A binder for this site on a DUF6455 domain-containing protein from Rhodobacterales faces a mixed chemical problem. The largely helical surface sets aspartates and arginines beside hydrophobic side chains, and covering the greasy parts risks stripping water from charged groups, which then need new partners.

Target sequence: MTTPVPQREKMRRHTALFDDMAHRVGVDLQDSAISGALTMDEISHAVARCCGCDAPQHCAGLLRREVPMERPPNYCRNGDLLMRLKGDT

Starting binder, a nanobody of 126 residues: EVQLVESGGGVVQPGGSLRLSCAASGFLFSSHTMYWYRQAAGIERELIASISGSGRTYYVDSVKGRFTISRDNSENTMYLQMNSLRAEDTGLYYCAKLSSFLLFLLPGGALENYVWGQGTLVTVSS

Modelled complex:
């Protein structure tokens, strides 16, 4: 049985993972938000989806390699969002 | 490991020019908004300019028309062209990036906001 991670710390961890995954696939979320392609509601929903992810350790391992990716892994619940934002650039 | 290395600082007379560089490594540079900050003695660091991954720029009023930020994504390098330098431009110039843009937005959660270089010193004196 694993020790529970506090909800605030879990949210912060997944927020960082989502932001890192965006950069890894070539999406500047700050730029997307400023241009109007990404709304604050969409950001909140994306973080919530990431907090529900079943494979955060695998995601973190991919992100440590610092290799560009064409798309997020198939398990990423934000894959469709990120590919839309990538196409909008 | 993320590294930001500034260069190009020096001593110039008022009205002179300098070009600063920020060499970046350890992250995918082209997707990150990058910043120039400066710090004069006894003063908190202040933002002076930024440039997004798509090339959108921002300048504070005190440097508009005199400074130009740019980037070369193929060289992982950001630049600051500083013209018409004044004595009040003297300070330590830092390049920076946010650790995470989204963490920066969280209330009370944006405690470690930036990754910083070591800075490059600009001195404007007669």
């Amino acid at each position: 049985m694993t020790t529970p991670v506090p909800q605030r710390e879990k949210m912060r961890r997944h927020t960082a993972l989502f932001d890192d995954m965006a950069h890894r696939v070539g999406v500047d979320l700050q730029d997307s938000a400023i241009s109007g392609a990404l709304t604050m509601d969409e950001i909140s929903h994306a973080v919530a989806r990431c907090c529900g992810c079943d494979a955060p350790q695998h995601c973190a391992g991919l992100l440590r390699r610092e290799v560009p990716m064409e798309r997020p892994p198939n398990y990423c619940r934000n894959g469709d969002l990120l590919m839309r934002l990538k196409g909008d650039t | 490991e993320v590294q930001l290395v500034e260069s190009g600082g020096g001593v110039v007379q008022p009205g002179g020019s300098l070009r600063l560089s920020c060499a970046a490594s350890g992250f995918l540079f082209s997707s990150h908004t990058m910043y120039w900050y400066r710090q004069a003695a006894g003063i908190e660091r202040e933002l002076i300019a930024s440039i997004s991954g798509s090339g959108r720029t921002y300048y504070v009023d005190s440097v508009k028309g005199r400074f130009t930020i740019s980037r070369d994504n193929s060289e992982n390098t950001m630049y600051l062209q500083m013209n018409s330098l004044r004595a009040e431009d003297t300070g330590l110039y830092y390049c920076a990036k946010l650790s995470s843009f989204l963490l920066f937005l969280l209330p009370g959660g944006a405690l470690e906001n930036y990754v910083w270089g070591q800075g490059t010193l600009v001195t404007v004196s007669s």

Every structure and change in binding here is predicted, and none is measured. Numbering runs sequentially along each chain, with no antibody scheme. Each candidate edits the parent, the best binder so far, and is compared with it.

## Candidate 1

Problem: Binder Ser52, in CDR2, rests against target Asp31, while Leu105, in CDR3, grazes target Met40 and Ile43. Does the S52N, L105F variant enhance binding?

Solution: No, predicted binding falls sharply, and the parent stays. No reliable complex emerges, so contacts cannot show which larger side chain is at fault.

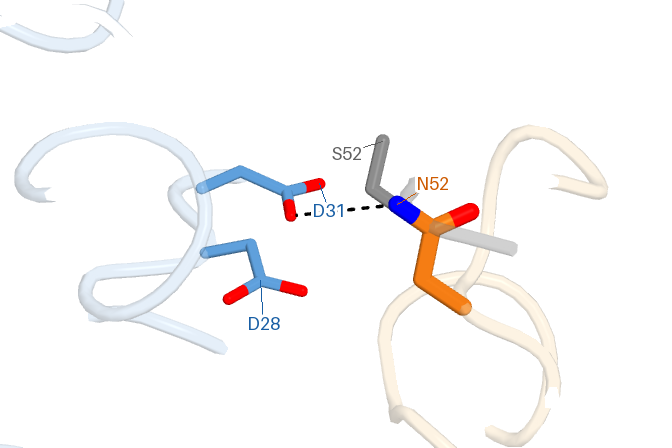
S52N is shown with the old side chain in gray, the new one in orange, and target Asp28 and Asp31 in blue. The close-ups each come from a single predicted structure, whose polar contacts are dashed; some don't hold up in repeat predictions, and the text doesn't count them.

## Candidate 2

Problem: In CDR3, binder Leu102 nestles among target Thr15, Phe18, Asp19, Leu29 and Ile43, and Leu103 meets target Arg12 and Thr15. Is binding lower or higher after L102Y and L103I?

Solution: Far lower in the prediction, with no dependable placement of the binder. Tyrosine may be too large and polar for this pocket, though the isoleucine could also contribute.

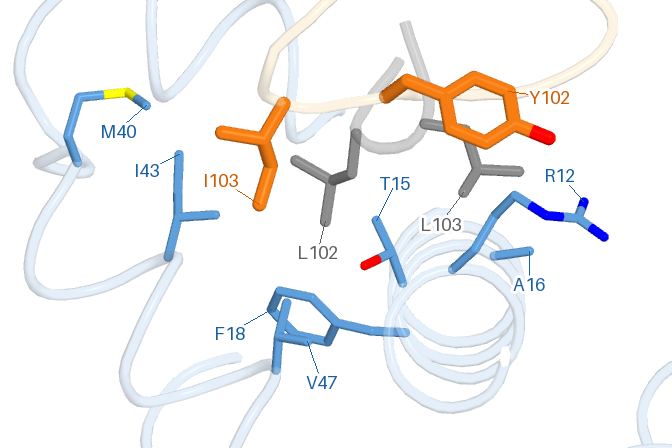
L102Y and L103I appear with target Arg12, Thr15, Phe18 and Ile43.

## Candidate 3

Problem: Binder Ser31, in CDR1, hydrogen-bonds to target His23 and touches target Gly26. Binder Leu98 brushes target Gln30. Do S31H and L98T make the nanobody bind better?

Solution: No, it is predicted to bind much worse, and its position is uncertain. A ring may crowd the space that serine fits, but the edits are not separated.

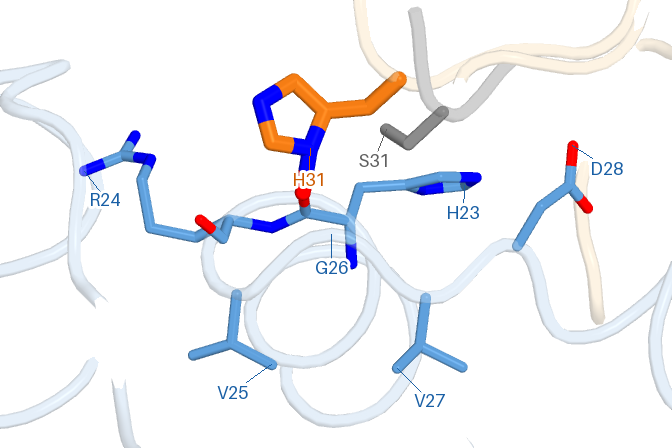
S31H appears with target His23, Gly26 and Asp28.

## Candidate 4

Problem: Binder Ser31 bonds to target His23, and Leu106 lies against target Arg12. Characterise the binding outcome of S31R with L106G.

Solution: Severely impaired predicted binding, without a trustworthy pose. Arginine adds bulk and charge, while glycine removes packing surface and may loosen CDR3. Either could be responsible.

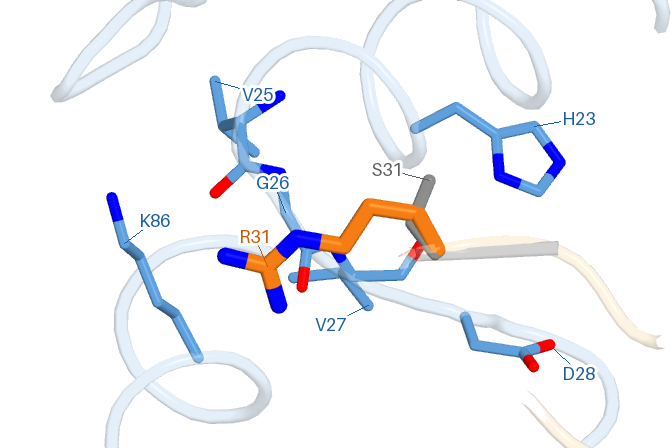
S31R is laid onto the parent's pose near target His23, Gly26 and Asp28.

## Candidate 5

Problem: Binder Pro107, in CDR3, has no lasting contact with the target. Is P107Y a good or bad idea for binding?

Solution: A good idea: predicted affinity rises, and this becomes the parent. Tyr107 packs against target Arg12, plausibly because an aromatic face suits arginine's flat, charged group. Binder Leu102 gains a backbone hydrogen bond to target Asp19 and Leu106 reaches target Ile43, although binder Arg56 leaves target Ser35. Removing proline may also help the loop settle.

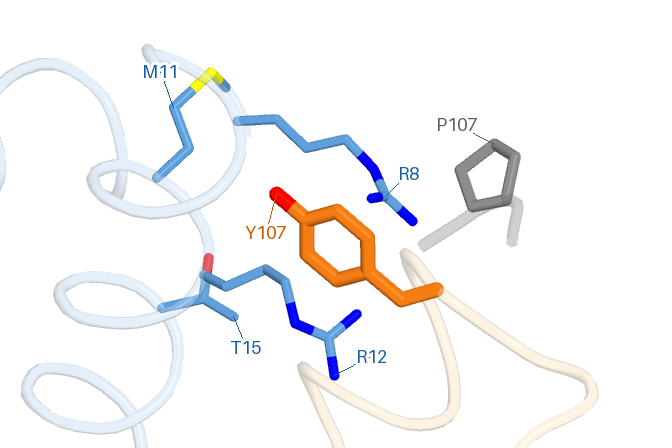
P107Y appears with target Arg8, Met11, Arg12 and Thr15.

## Candidate 6

Problem: Binder Leu28, in CDR1, touches target Arg24 and Pro68. Gly53, in CDR2, bonds through its backbone to target Asp28. Does the L28I, G53S variant gain or lose affinity?

Solution: It gains predicted affinity, and both edits carry forward. Ser53 hydrogen-bonds to target Asp28 and Asp31, while Ile28 keeps the Pro68 contact. A hydroxyl beside these carboxylates may outweigh the bonds lost at binder Ser31 and Thr33, though neither edit is tested alone.

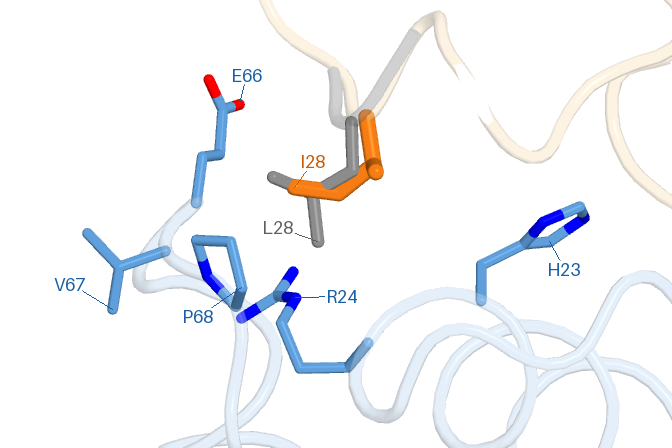
L28I appears with target His23, Arg24 and Pro68.

## Candidate 7

Problem: Binder Ser54, in CDR2, hydrogen-bonds to target Asp31, while Ser99, in CDR3, has no consistent target partner. Does the S54K, S99R variant enhance binding?

Solution: Yes, predicted binding is greatly enhanced, making this the new parent. Lys54 lies against Asp31 without serine's hydrogen bonds, and Arg99 still has no steady partner. Binder Ser31 recovers contacts with target His23 and Gly26, and the binder's Thr33 backbone bonds to target Asp28, while some other bonds lapse. Positive charge may complement the nearby aspartates, but the contacts do not explain so large a gain.

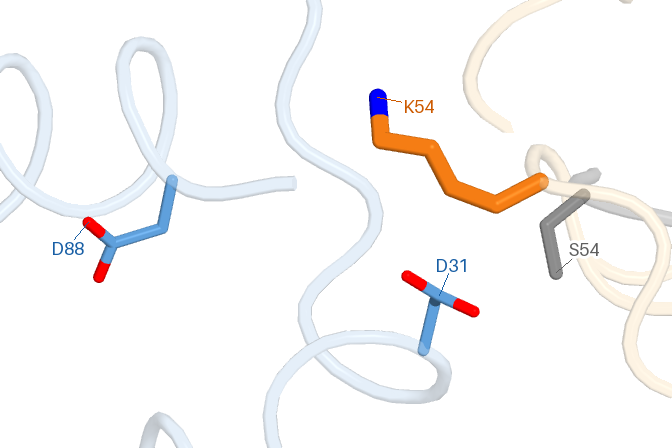
S54K appears with target Asp31 and Asp88.

## Candidate 8

Problem: Binder Arg56, in CDR2, forms a salt bridge with target Asp31 and touches target Ser35. Is binding lower or higher after R56Y?

Solution: Lower, as modelled, so arginine stays. Tyr56 hardly reaches Asp31. Binder Lys54 takes up a salt bridge there, apparently without making up for the lost charge and weakened CDR1 contacts.

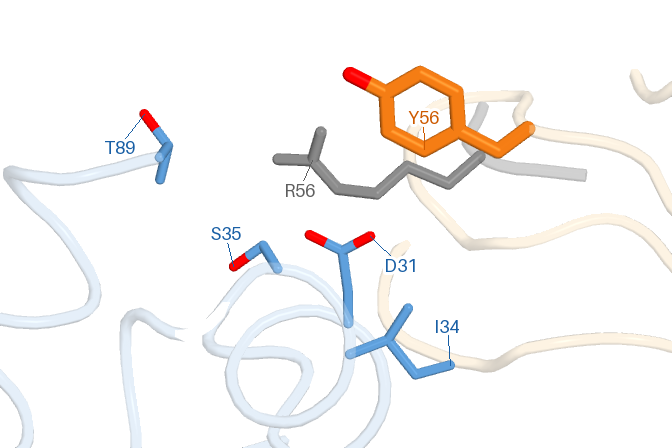
R56Y appears with target Asp31, Ile34 and Ser35.

## Candidate 9

Problem: Binder Tyr107 lies against target Arg8 and Arg12 and hydrogen-bonds to the latter's backbone. Does Y107W make the nanobody bind better?

Solution: No, predicted binding stays about the same, and the parent keeps tyrosine. Trp107 covers target Met11, Arg12 and Thr15. Its broader ring may offset the loss of the hydrogen bond and of binder Leu106's contact with target Ile43.

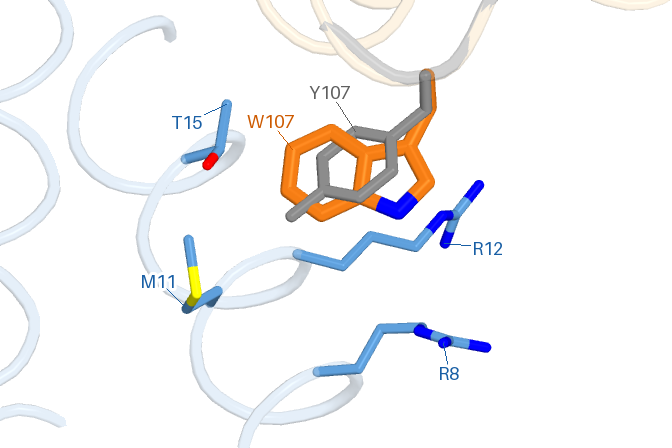
Y107W appears with target Arg8, Met11, Arg12 and Thr15.

## Candidate 10

Problem: Binder Ser31 engages target His23 and Gly26, while Tyr107 engages target Arg8 and Arg12. Characterise the binding outcome of S31R with Y107F.

Solution: Greatly impaired binding is predicted. Phe107 still packs but lacks the hydrogen bond. Arg31 bonds to the target backbone at His23 and Arg24, yet binder Ile28, His32 and Thr33 all lose contacts. Since tryptophan manages without the bond at 107, disturbance of CDR1 seems the likelier cause.

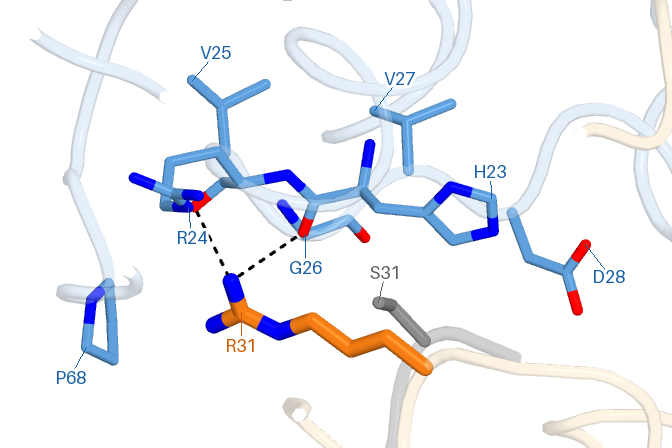
S31R appears with target His23, Arg24 and Gly26.

## Candidate 11

Problem: Binder Phe101, in CDR3, covers target Leu29, Gln30 and Ala33, and its backbone bonds to target Asp19. Leu103 touches target Arg12, Thr15 and Ala16. Is F101M with L103F a good or bad idea?

Solution: A bad idea: predicted binding drops steeply, leaving no convincing pose. Both positions remain hydrophobic, which suggests that shape matters at one or both.

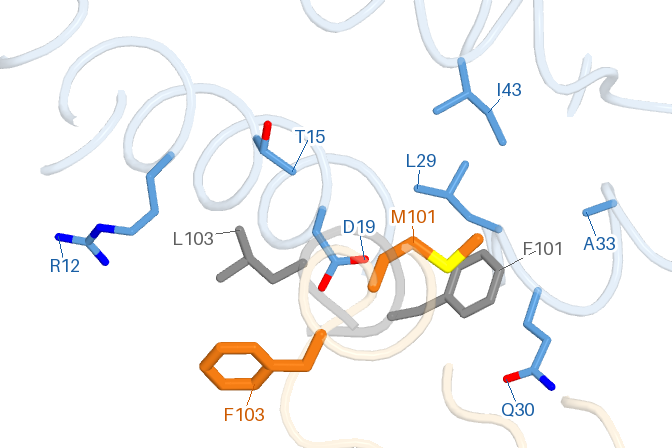
F101M and L103F appear with target Arg12, Thr15, Leu29 and Ala33.

## Candidate 12

Problem: Binder Thr33, in CDR1, hydrogen-bonds to target Asp28 and touches target Gln30. Ser52 bonds to target Asp31. Does the T33A, S52R variant gain or lose affinity?

Solution: It loses predicted affinity. Arg52 forms a salt bridge with Asp31 and reaches target Ile34, but Ala33 only skims Gln30. The new ion pair may not repay the lost bonds to Asp28.

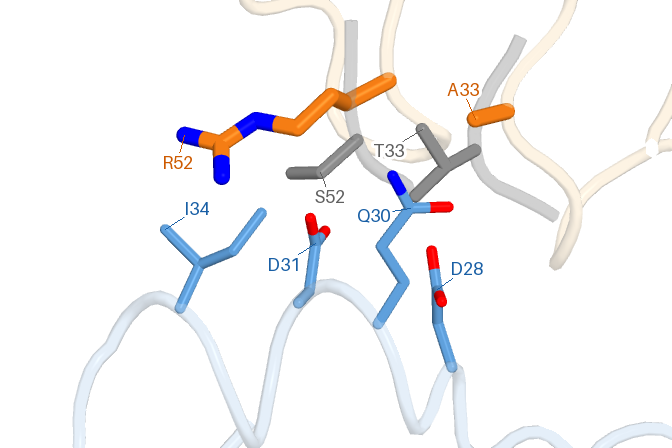
S52R and T33A appear with target Asp28, Gln30, Asp31 and Ile34.

## Candidate 13

Problem: Binder Ser53 hydrogen-bonds to target Asp28, and Ser100, in CDR3, to target Asp19. Does the S53G, S100A variant enhance binding?

Solution: No, it strongly reduces predicted binding. Gly53 keeps only a backbone bond, and Ala100 scarcely meets Asp19. Each edit takes a hydroxyl away from a carboxylate, a likely cost, though their shares are unknown.

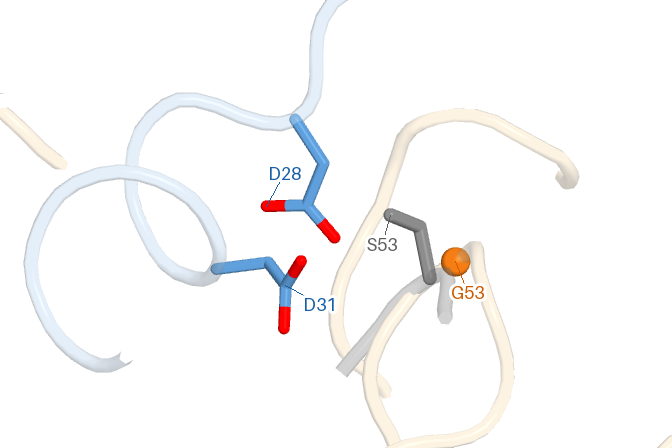
S53G appears with target Asp28 and Asp31.

## Candidate 14

Problem: Binder Lys54 rests on target Asp31, and Leu102 fills the pocket lined by target Phe18, Leu29 and Ile43. Is binding lower or higher after K54Y and L102T?

Solution: Much lower, by prediction, and the binder cannot be placed reliably. Threonine probably underfills the pocket, and losing lysine's charge may add to the penalty.

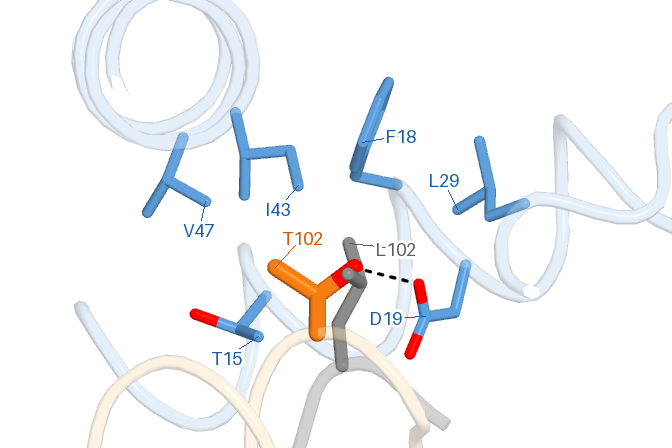
L102T appears with target Phe18, Leu29, Ile43 and Val47.

## Candidate 15

Problem: Binder Leu102 contacts target Thr15, Phe18, Asp19, Leu29 and Ile43. Does L102S alone make the nanobody bind better?

Solution: No, it is expected to bind far worse. Ser102 keeps the backbone bond to Asp19 and adds one from its side chain, but leucine's packing disappears. This single edit isolates the position and suggests that an extra hydrogen bond cannot replace hydrophobic burial here.

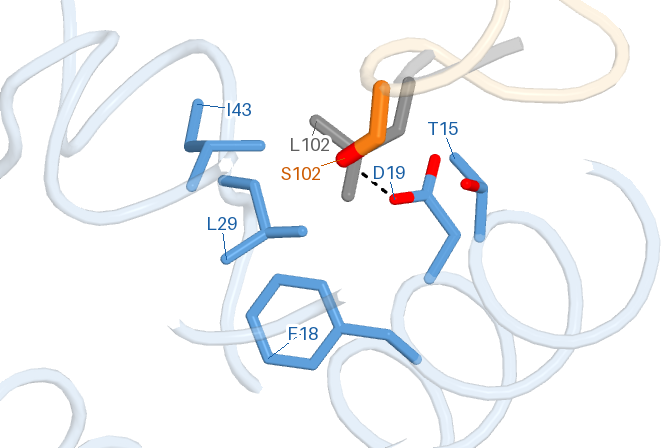
L102S appears with target Thr15, Phe18, Asp19, Leu29 and Ile43.

## Candidate 16

Problem: Binder Thr33 bonds to target Asp28, while Phe101 spans target Leu29, Gln30 and Ala33. Characterise the binding outcome of T33Y with F101N.

Solution: Badly impaired predicted binding, with no credible complex to inspect. Tyrosine may crowd a small polar site, and asparagine cannot supply phenylalanine's broad nonpolar face.

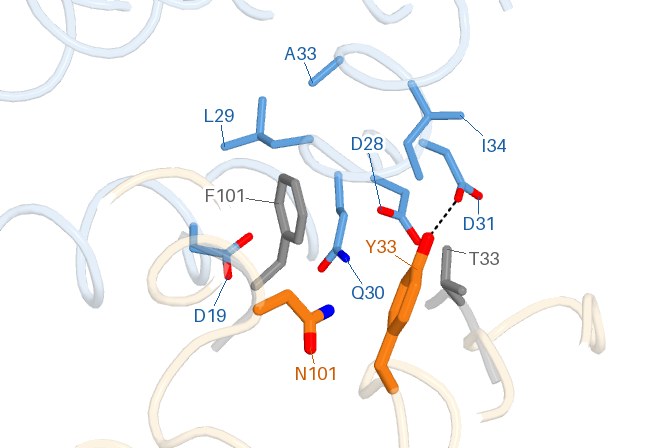
F101N and T33Y appear with target Asp28, Leu29, Gln30 and Ala33.

## Candidate 17

Problem: Binder Ser31 bonds to target His23, and Leu103 sits on target Arg12, Thr15 and Ala16. Is S31G with L103H a good or bad idea?

Solution: A bad idea, as computed binding plunges. Gly31 makes only glancing contact, binder Thr33 loses its bonds to target Asp28, and His103 trades packing for a hydrogen bond to Arg12. Both loops may lose their grip.

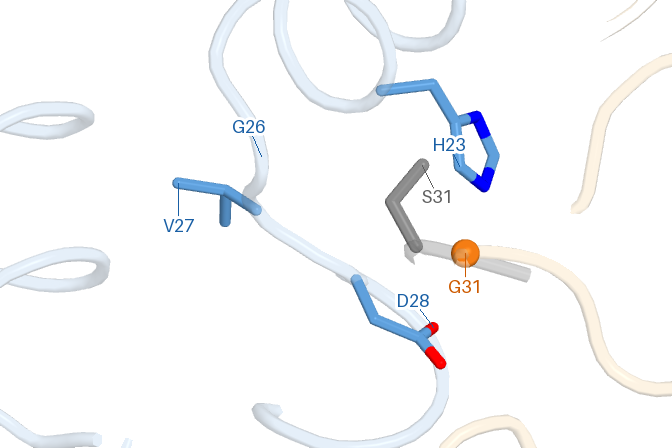
S31G appears with target His23, Gly26 and Asp28.

## Candidate 18

Problem: In the current parent, Ile28 touches target Arg24 and Pro68, and Lys54 touches target Asp31. Does the I28T, K54S variant gain or lose affinity?

Solution: It loses a great deal of predicted affinity. Thr28 merely brushes target His23 and Arg24. Ser54 hydrogen-bonds to Asp31, but binder Thr33 lets go of target Asp28. Reduced packing and lost charge are both plausible causes.

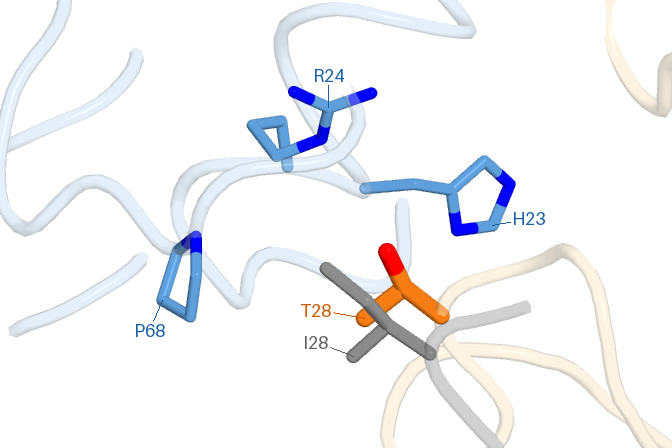
I28T appears with target His23, Arg24 and Pro68.

## Candidate 19

Problem: Binder Gly26, in CDR1, grazes target Glu66, while Thr33 bonds to target Asp28 and touches target Gln30. Does the G26N, T33I variant enhance binding?

Solution: No, predicted binding is much reduced. Asn26 remains peripheral, and Ile33 keeps the Gln30 contact but loses the Asp28 bonds. Isoleucine branches like threonine, so the missing hydroxyl is a reasonable suspect, although replacing glycine could also strain the loop.

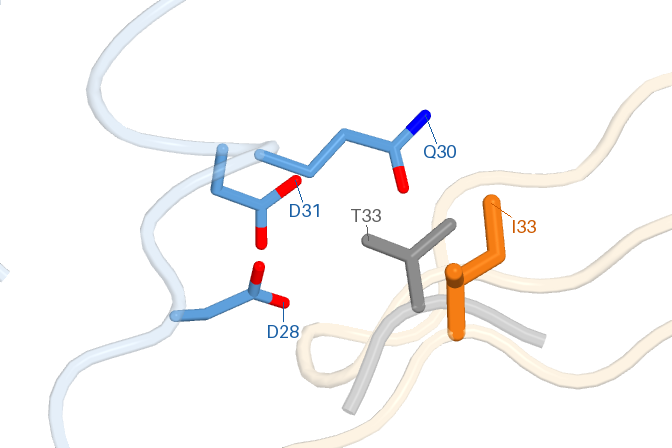
T33I appears with target Asp28, Gln30 and Asp31.

## What this target wants

The best design is candidate 7, which carries L28I, G53S, S54K, S99R and P107Y. It is predicted to bind far better than the start, with a confidently modelled interface.

Final sequence: EVQLVESGGGVVQPGGSLRLSCAASGFIFSSHTMYWYRQAAGIERELIASISSKGRTYYVDSVKGRFTISRDNSENTMYLQMNSLRAEDTGLYYCAKLRSFLLFLLYGGALENYVWGQGTLVTVSS

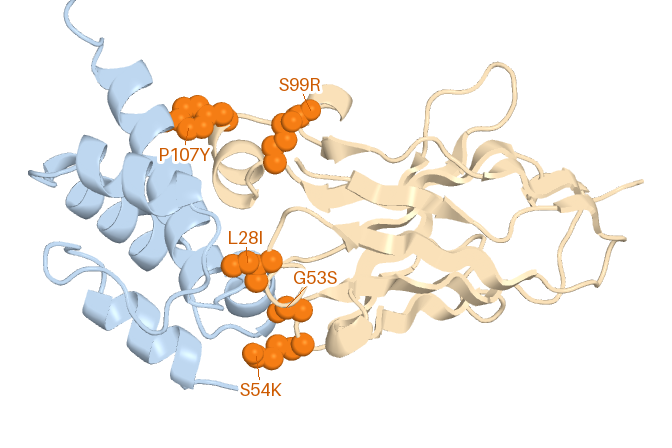
The final complex shows the target in pale blue, the binder in pale orange, and side chains that differ from the start as orange spheres.

In CDR3, the predictions favor well-fitted hydrophobic side chains. The clearest cases are Leu102, among target Phe18, Leu29 and Ile43, and tyrosine or tryptophan at 107, against target Arg12. Paired edits also support keeping binder Phe101 and Leu103, along with an aliphatic residue at 28 in CDR1.

Around that packing, they favor small hydroxyl-bearing residues: Ser31 for target His23, Thr33 and Ser53 for target Asp28, and Ser100 for target Asp19, again on the evidence of paired edits. They also favor positive charge, with Arg56 facing target Asp31 and the binder's Lys54 and Arg99 taken together.

The changes to avoid, by these predictions, are placing a small polar residue at binder position 102, enlarging or removing the side chains at 31 and 33, and giving up the charge at 56. A new hydrogen bond or salt bridge is a poor trade here when it costs close packing or an existing network of bonds.